Q: The target is a type II toxin-antitoxin system HigB family toxin from an Acidobacteriota bacterium: MYTISRRKLREFWEKKENTGSTAVLDAWYKAMDGGEWRNISDLRETFPHADLVGRCTVFNVGGNKFRIIAYINFRTQRCYILHVLTHKENDREAWKKDCGC

The starting design is a 90-residue minibinder: SIEKLIKSTLAEFSIIIKHLEEEPEPVVEDIVDIINRNPFLGELIFRLTIKKFNRLIKRNRKRDPKRARRLRRQRRRFKRKFREFKKANQ

Predicted starting complex, target first:
Amino acid sequence: MYTISRRKLREFWEKKENTGSTAVLDAWYKAMDGGEWRNISDLRETFPHADLVGRCTVFNVGGNKFRIIAYINFRTQRCYILHVLTHKENDREAWKKDCGC
Amino acid sequence: SIEKLIKSTLAEFSIIIKHLEEEPEPVVEDIVDIINRNPFLGELIFRLTIKKFNRLIKRNRKRDPKRARRLRRQRRRFKRKFREFKKANQ
């Protein structure tokens, strides 16, 4: 699925506080960019813990350490990365608006 | 309700348009898809998209001329796709 973009992940893992995230986030990117899925049930065969929150899909990456908030268009096979968060980040309200909740 | 549909459509558009500078080709395709699914918002979405293109082209003209040319090509492509949409919906 065309995943837009690796730059958002790179900006996150280049922050000093996030230096441990590079390998797991890049692995997520490669799996996401390299696959095709028809719907959320199909996606969950690859990402069992992917959750729908409004119009967004939420991924827990690196166990519970990192969270990716994405908009997935299954019709066009595009994944738009909205936010990349640590477990400790308290930015829930901003991304919830983007997701319709 | 029509108000919910409008809000949902513009929310989707707002997500996608933020990526126009970095990845204009897929973004143009997905904006056209939004317009085709929501023809009554077609003129509004077209106008907002052109405004965004114009700002991005101006910002990149000196700093990144290759990106400005890429954006101008995609603005031209988008205008062509919108003309085709209008013909199909007459």

Where do they meet?

A: The binder's first two helices and their connecting loop lie against target strands bearing Y2, I4, Y71, R78, Y80 and L82. Target arginines R7, R55 and R75 add further positive charge nearby. Every structure and change in binding here is a prediction, not a measurement.

Q: The first design combines E12R, E22Y and D30N. Binder E12 hydrogen-bonds to target Y71, while E22 and D30 form salt bridges with target R7 and R78. Can I order it without worrying about losing binding?

A: No, predicted binding drops sharply, and the model cannot place the binder reliably. Removing three acids facing an arginine-rich site is a plausible cause, but no single edit can be blamed. The start remains the running best.

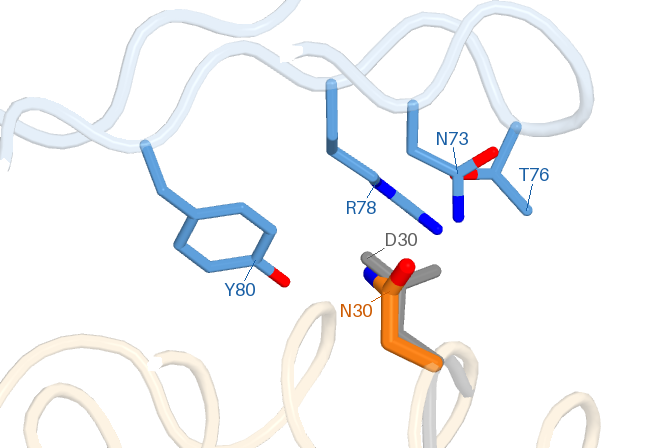
D30N laid onto the earlier pose near target T76, R78 and Y80, with the old side chain gray, the new one orange and target residues blue. Dashes in these pictures mark polar contacts in a single prediction; the text counts only contacts that most of the models share.

Q: Binder E22 also hydrogen-bonds to target S5. Is my colleague right that E22A binds more poorly than the running best, or not?

A: The prediction agrees with your colleague. Alanine makes no lasting contact with the target, so the lost hydrogen bond and salt bridge probably account for the decline. E22 stays.

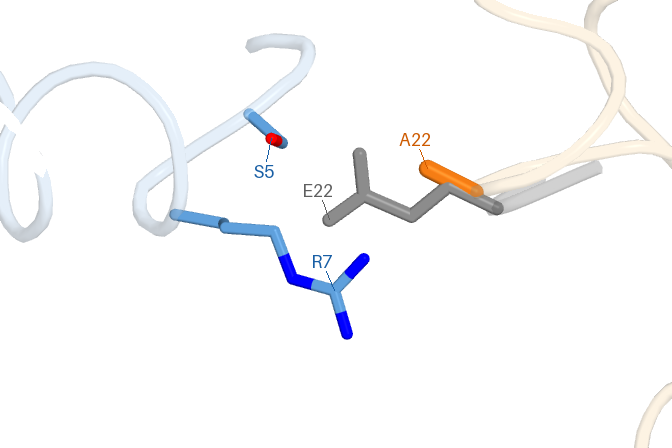
E22A beside target S5 and R7.

Q: E12I replaces the glutamate that both rests against and hydrogen-bonds to target Y71. What would you anticipate?

A: A decline in predicted binding, so E12 is kept. Isoleucine lies against target R55 and Y71 but cannot make the hydrogen bond, and binder E22 loses its own bond to target S5. The added packing apparently does not repay those polar contacts.

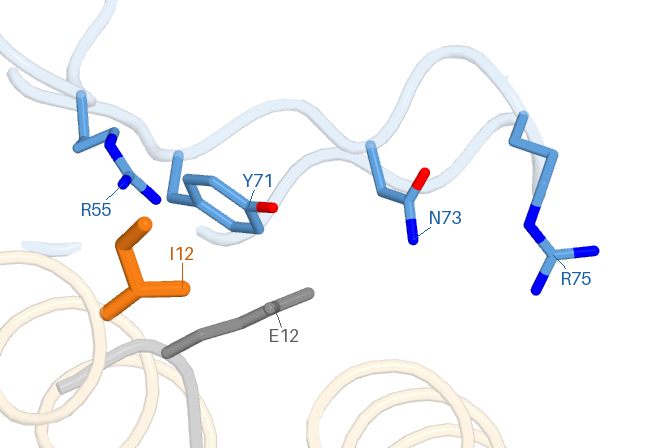
E12I near target R55, Y71, N73 and R75.

Q: Binder D33 forms a salt bridge with target R75. Does D33W gain or lose affinity?

A: Neither; modelled affinity is about the same. Tryptophan spreads over target N73, R75 and T76, while binder D30 loses its hold on that threonine. New surface contact seems to balance the lost polar bonds, and the edit is not adopted.

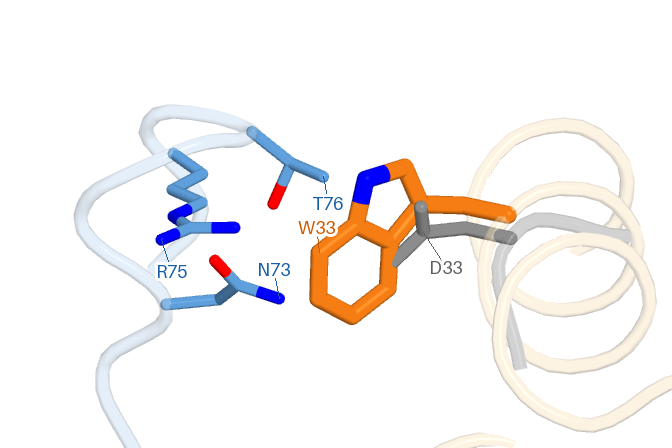
D33W beside target N73, R75 and T76.

Q: What affinity change is expected from K18D, E23Q and D33A together?

A: Binder K18 has no stable target contact, E23 touches target Y2 and I4, and D33 pairs with target R75. The expected change is a decrease, so none is kept. Binder Q23 still hydrogen-bonds to target Y2, but D18 and A33 hold nothing, and binder D30 loses contact with target T76. Removing two interface acids may be the cost, though the edits are not separated.

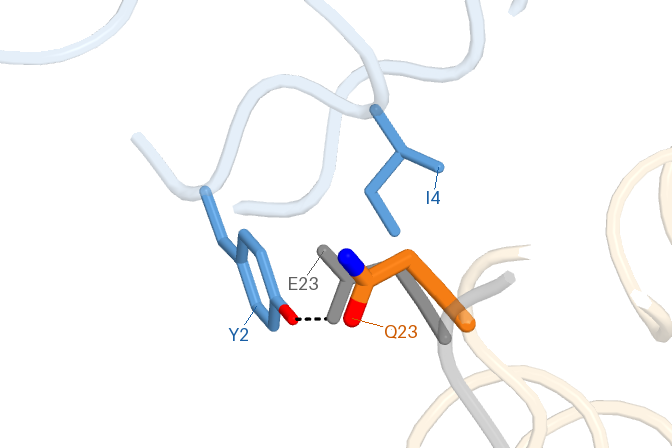
E23Q beside target Y2 and I4.

Q: Another design combines I15H, E23Q and D33N, changing those same two acids and the isoleucine nestled against target Y71 and L82. Can I order it and expect to keep binding?

A: No, binding likely falls a long way, and the design is set aside. No dependable pose emerges to explain why. Polar histidine may suit that hydrophobic patch poorly, but either other edit could contribute.

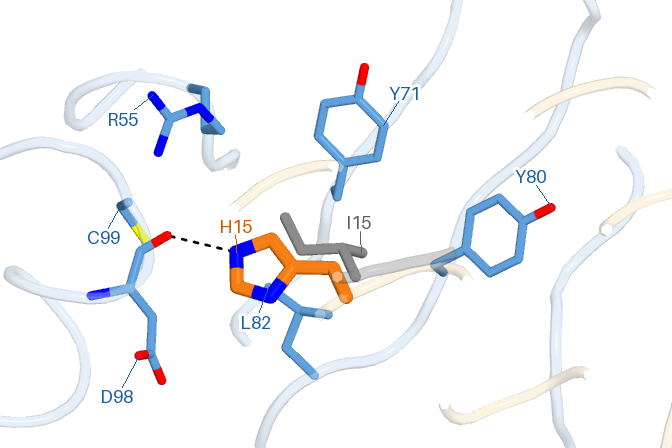
I15H among target R55, Y71, Y80 and L82.

Q: Binder F46, in the third helix, makes no sustained target contact. My colleague thinks F46Y weakens binding. What is your opinion?

A: Predicted binding is comparable. Tyrosine does not engage the target either, so its hydroxyl presumably has nothing to add. The running best keeps F46.

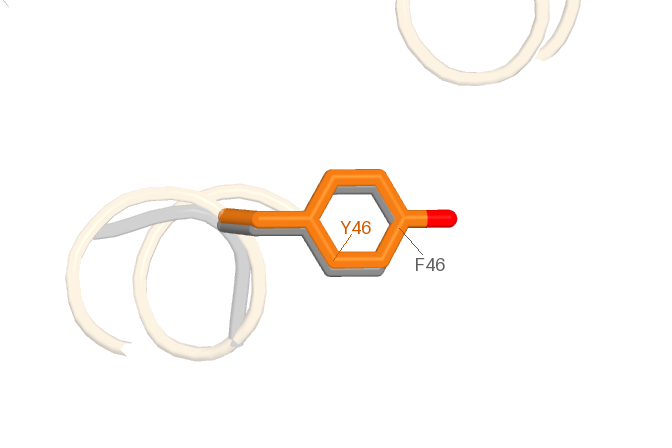
F46Y, with no target residue close enough to draw.

Q: Binder D30 hydrogen-bonds to target T76 and Y80, besides pairing with target R78. What do you anticipate for D30I alone?

A: A steep predicted decline, with no trustworthy pose. Isoleucine offers neither charge nor side-chain hydrogen bonds, which suggests that this polar network anchors the second helix. D30 stays.

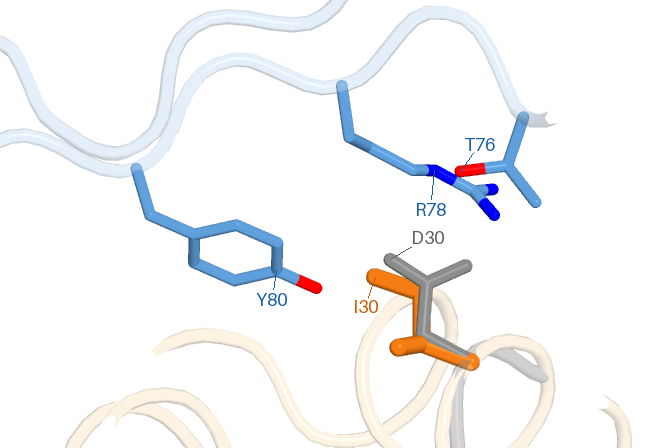
D30I laid onto the earlier pose near target T76, R78 and Y80.

Q: Binder S8 only grazes target R55. Does S8D gain or lose affinity against the running best?

A: Neither; computed affinity is roughly conserved, and S8 remains. Aspartate does form a salt bridge with target R55. At the rim of an interface, such a pair may gain little over leaving both charges in water.

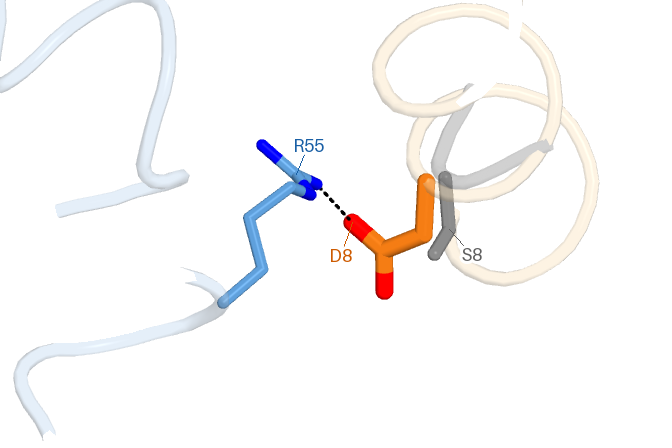
S8D beside target R55.

Q: Binder P26, early in the second helix, sits against target Y2, I4 and R78. What is the expected affinity change for P26E?

A: A predicted decrease, so proline stays. Glutamate touches the same three residues, but binder E29 loses its salt bridge to target R78. The new acid may compete for that arginine, and a compact nonpolar ring probably fits this spot better.

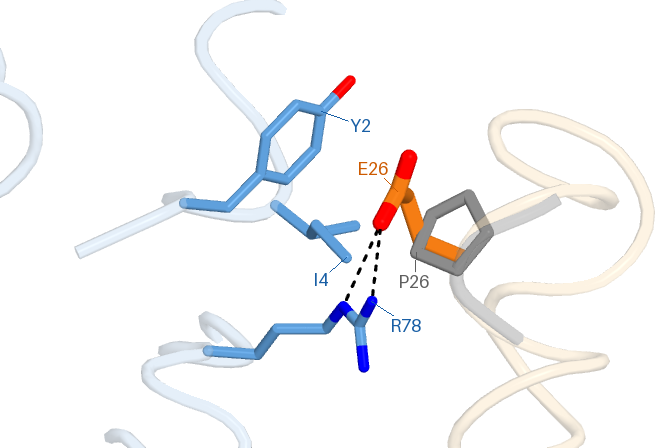
P26E beside target Y2, I4 and R78.

Q: Now take I17V, E23D and E25K. Of the original residues, only E23 consistently meets the target, at Y2 and I4. Can I order this without worrying about binding?

A: Yes, binding is predicted to improve, and this becomes the running best, with all three edits carried forward. Binder D23 keeps the hydrogen bond to target Y2 but no longer reaches I4, while binder V17 and K25 make no regular target contact. Binder D30 gains packing against target Y80, but that also occurs in designs that fare worse. The contacts do not explain the gain.

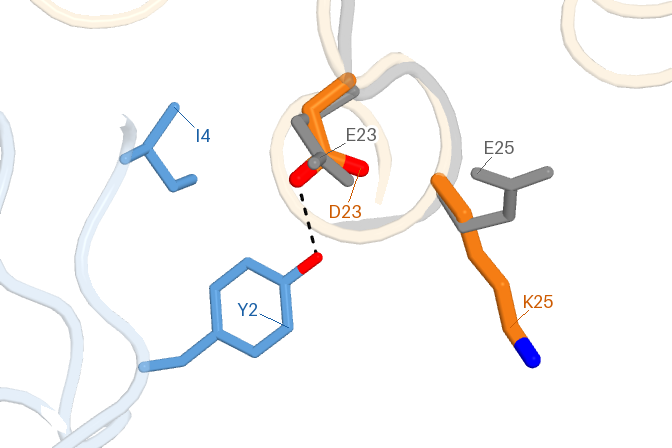
E23D and E25K with target Y2 and I4.

Q: On that background come E12S, I16Q and V27I. Binder E12 bonds to target Y71, I16 lies against target Y71 and Y80, and V27 just brushes the latter. Is my colleague right to expect weaker binding, or not?

A: Yes, it is predicted to be much weaker, and the edits are dropped. Binder Q16 adds a hydrogen bond to target Y80 and I27 leans on that ring, but S12 hardly reaches target Y71, and binder P26 loses contact with target R78. Shortening residue 12 and putting a polar amide against two aromatic rings could both be costly.

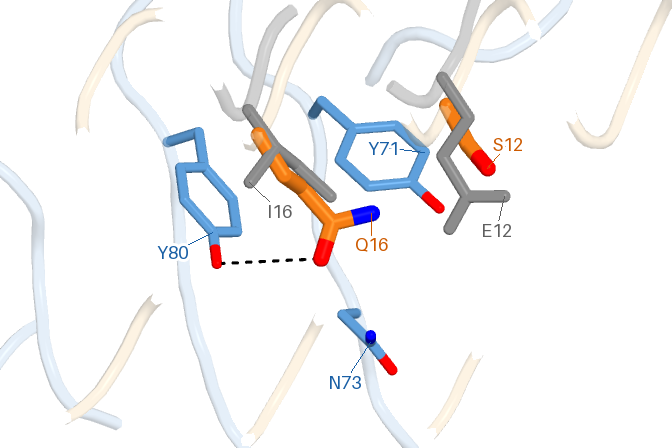
I16Q and E12S near target Y71, N73 and Y80.

Q: What would you anticipate from A11E, E12R and E22L?

A: Binder A11 skims target R55, while E12 and E22 hydrogen-bond to target Y71 and S5. The prediction is a large decline, leaving the running best unchanged. Binder E11 gains a salt bridge to target R55, and R12 and L22 still touch target Y71 and R7, but both hydrogen bonds vanish. That fits the single edits at 12 and 22, which also favor glutamate.

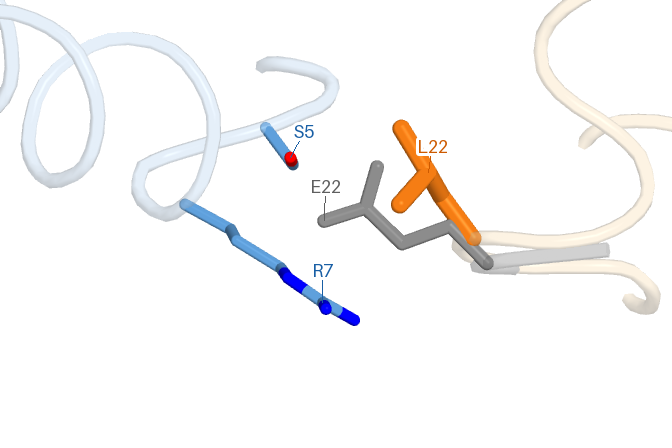
E22L beside target S5 and R7.

Q: Does combining I15P, E29V and R37Y gain or lose affinity?

A: Binder I15 contacts target R55, Y71 and L82, E29 pairs with target R78, and R37 sits close to the like-charged target R75. The design loses a great deal of predicted affinity and is discarded. It has no credible pose to inspect. Proline within the first helix may distort it, and valine cannot keep the salt bridge; any benefit from easing the arginine repulsion would be hidden.

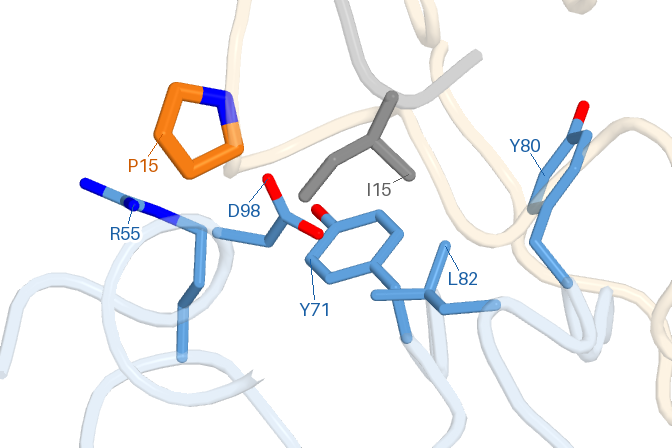
I15P laid onto the earlier pose near target R55, Y71 and L82.

Q: What change is expected for I16V, E22Y and D30Y?

A: Binder I16 rests on target Y71 and Y80, E22 meets target S5 and R7, and D30 links target T76, R78 and Y80. A large decrease is expected, so none is retained. The binder's placement becomes uncertain, as with the other replacements of D30. That makes the lost aspartate a likely contributor, though perhaps not the only one.

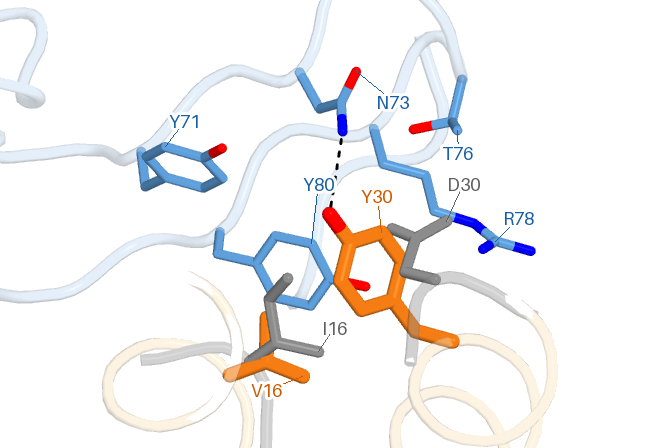
D30Y and I16V near target Y71, T76, R78 and Y80.

Q: Binder H19 lies against target I4 and Y80 and hydrogen-bonds to the backbone of target I81. Can I order H19F and expect to keep binding?

A: Yes, modelled binding improves, and H19F joins the running best. Phenylalanine gives up the hydrogen bond but contacts target I4, Y80, I81 and L82, while binder I15 loses touch with that leucine. A larger, nonpolar ring probably covers this hydrophobic patch better and is easier to strip of water.

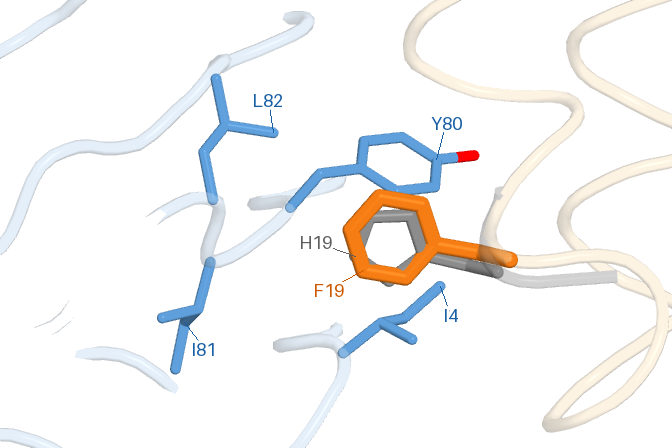
H19F among target I4, Y80, I81 and L82.

Q: I16V, F19M and E22N change that phenylalanine, the isoleucine on target Y71 and Y80, and the glutamate bonded to target S5 and R7. My colleague expects poorer binding. What is your view?

A: Predicted binding is far poorer, so the edits are not kept. Binder V16 loses target Y71, M19 loses target I81 and L82, and N22 only glances off target R7. All three give up contacts, so the loss is plausibly shared.

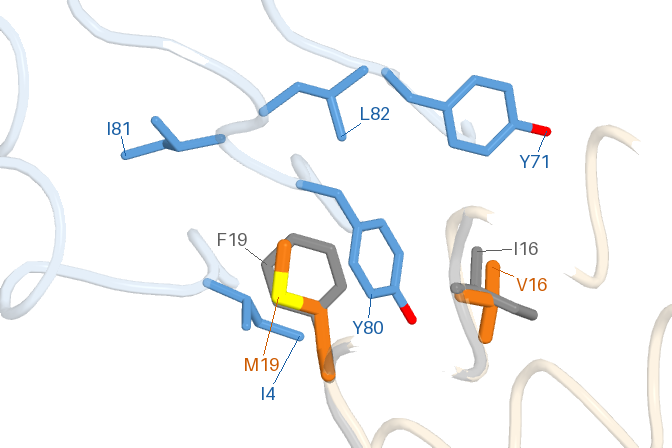
F19M and I16V near target I4, Y71, Y80, I81 and L82.

Q: Which design is best overall?

A: The one carrying I17V, H19F, E23D and E25K: SIEKLIKSTLAEFSIIVKFLEEDPKPVVEDIVDIINRNPFLGELIFRLTIKKFNRLIKRNRKRDPKRARRLRRQRRRFKRKFREFKKANQ

It is predicted to bind far better than the start, and its interface is modelled with confidence.

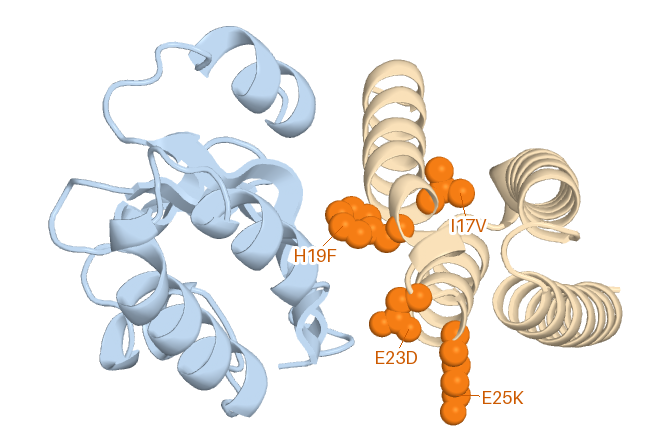
The final complex, with the target pale blue, the binder pale orange and side chains that differ from the start as orange spheres.

Q: What does this target want from a binder?

A: The predictions favor a hydrophobic centre bordered by well-placed acids. Phenylalanine at binder position 19 covers target I4, Y80, I81 and L82, and is the only improvement traced to one edit. Proline suits 26, and isoleucines at 15 and 16 extend the packing, though those two are changed only alongside other edits.

Around that centre, they favor aspartate at 30 for target T76, R78 and Y80, glutamate at 12 for target Y71, and glutamate at 22 for target S5 and R7. Aspartate at 23 fits beside target Y2, but its own contribution is unresolved. Binder positions 8, 33 and 46 each tolerate a single substitution without clear gain.

The predictions argue against trading the acids at 12, 22 and especially 30 for hydrophobic side chains, against glutamate at 26, and probably against proline within the first helix. An extra salt bridge at the edge does not guarantee stronger predicted binding.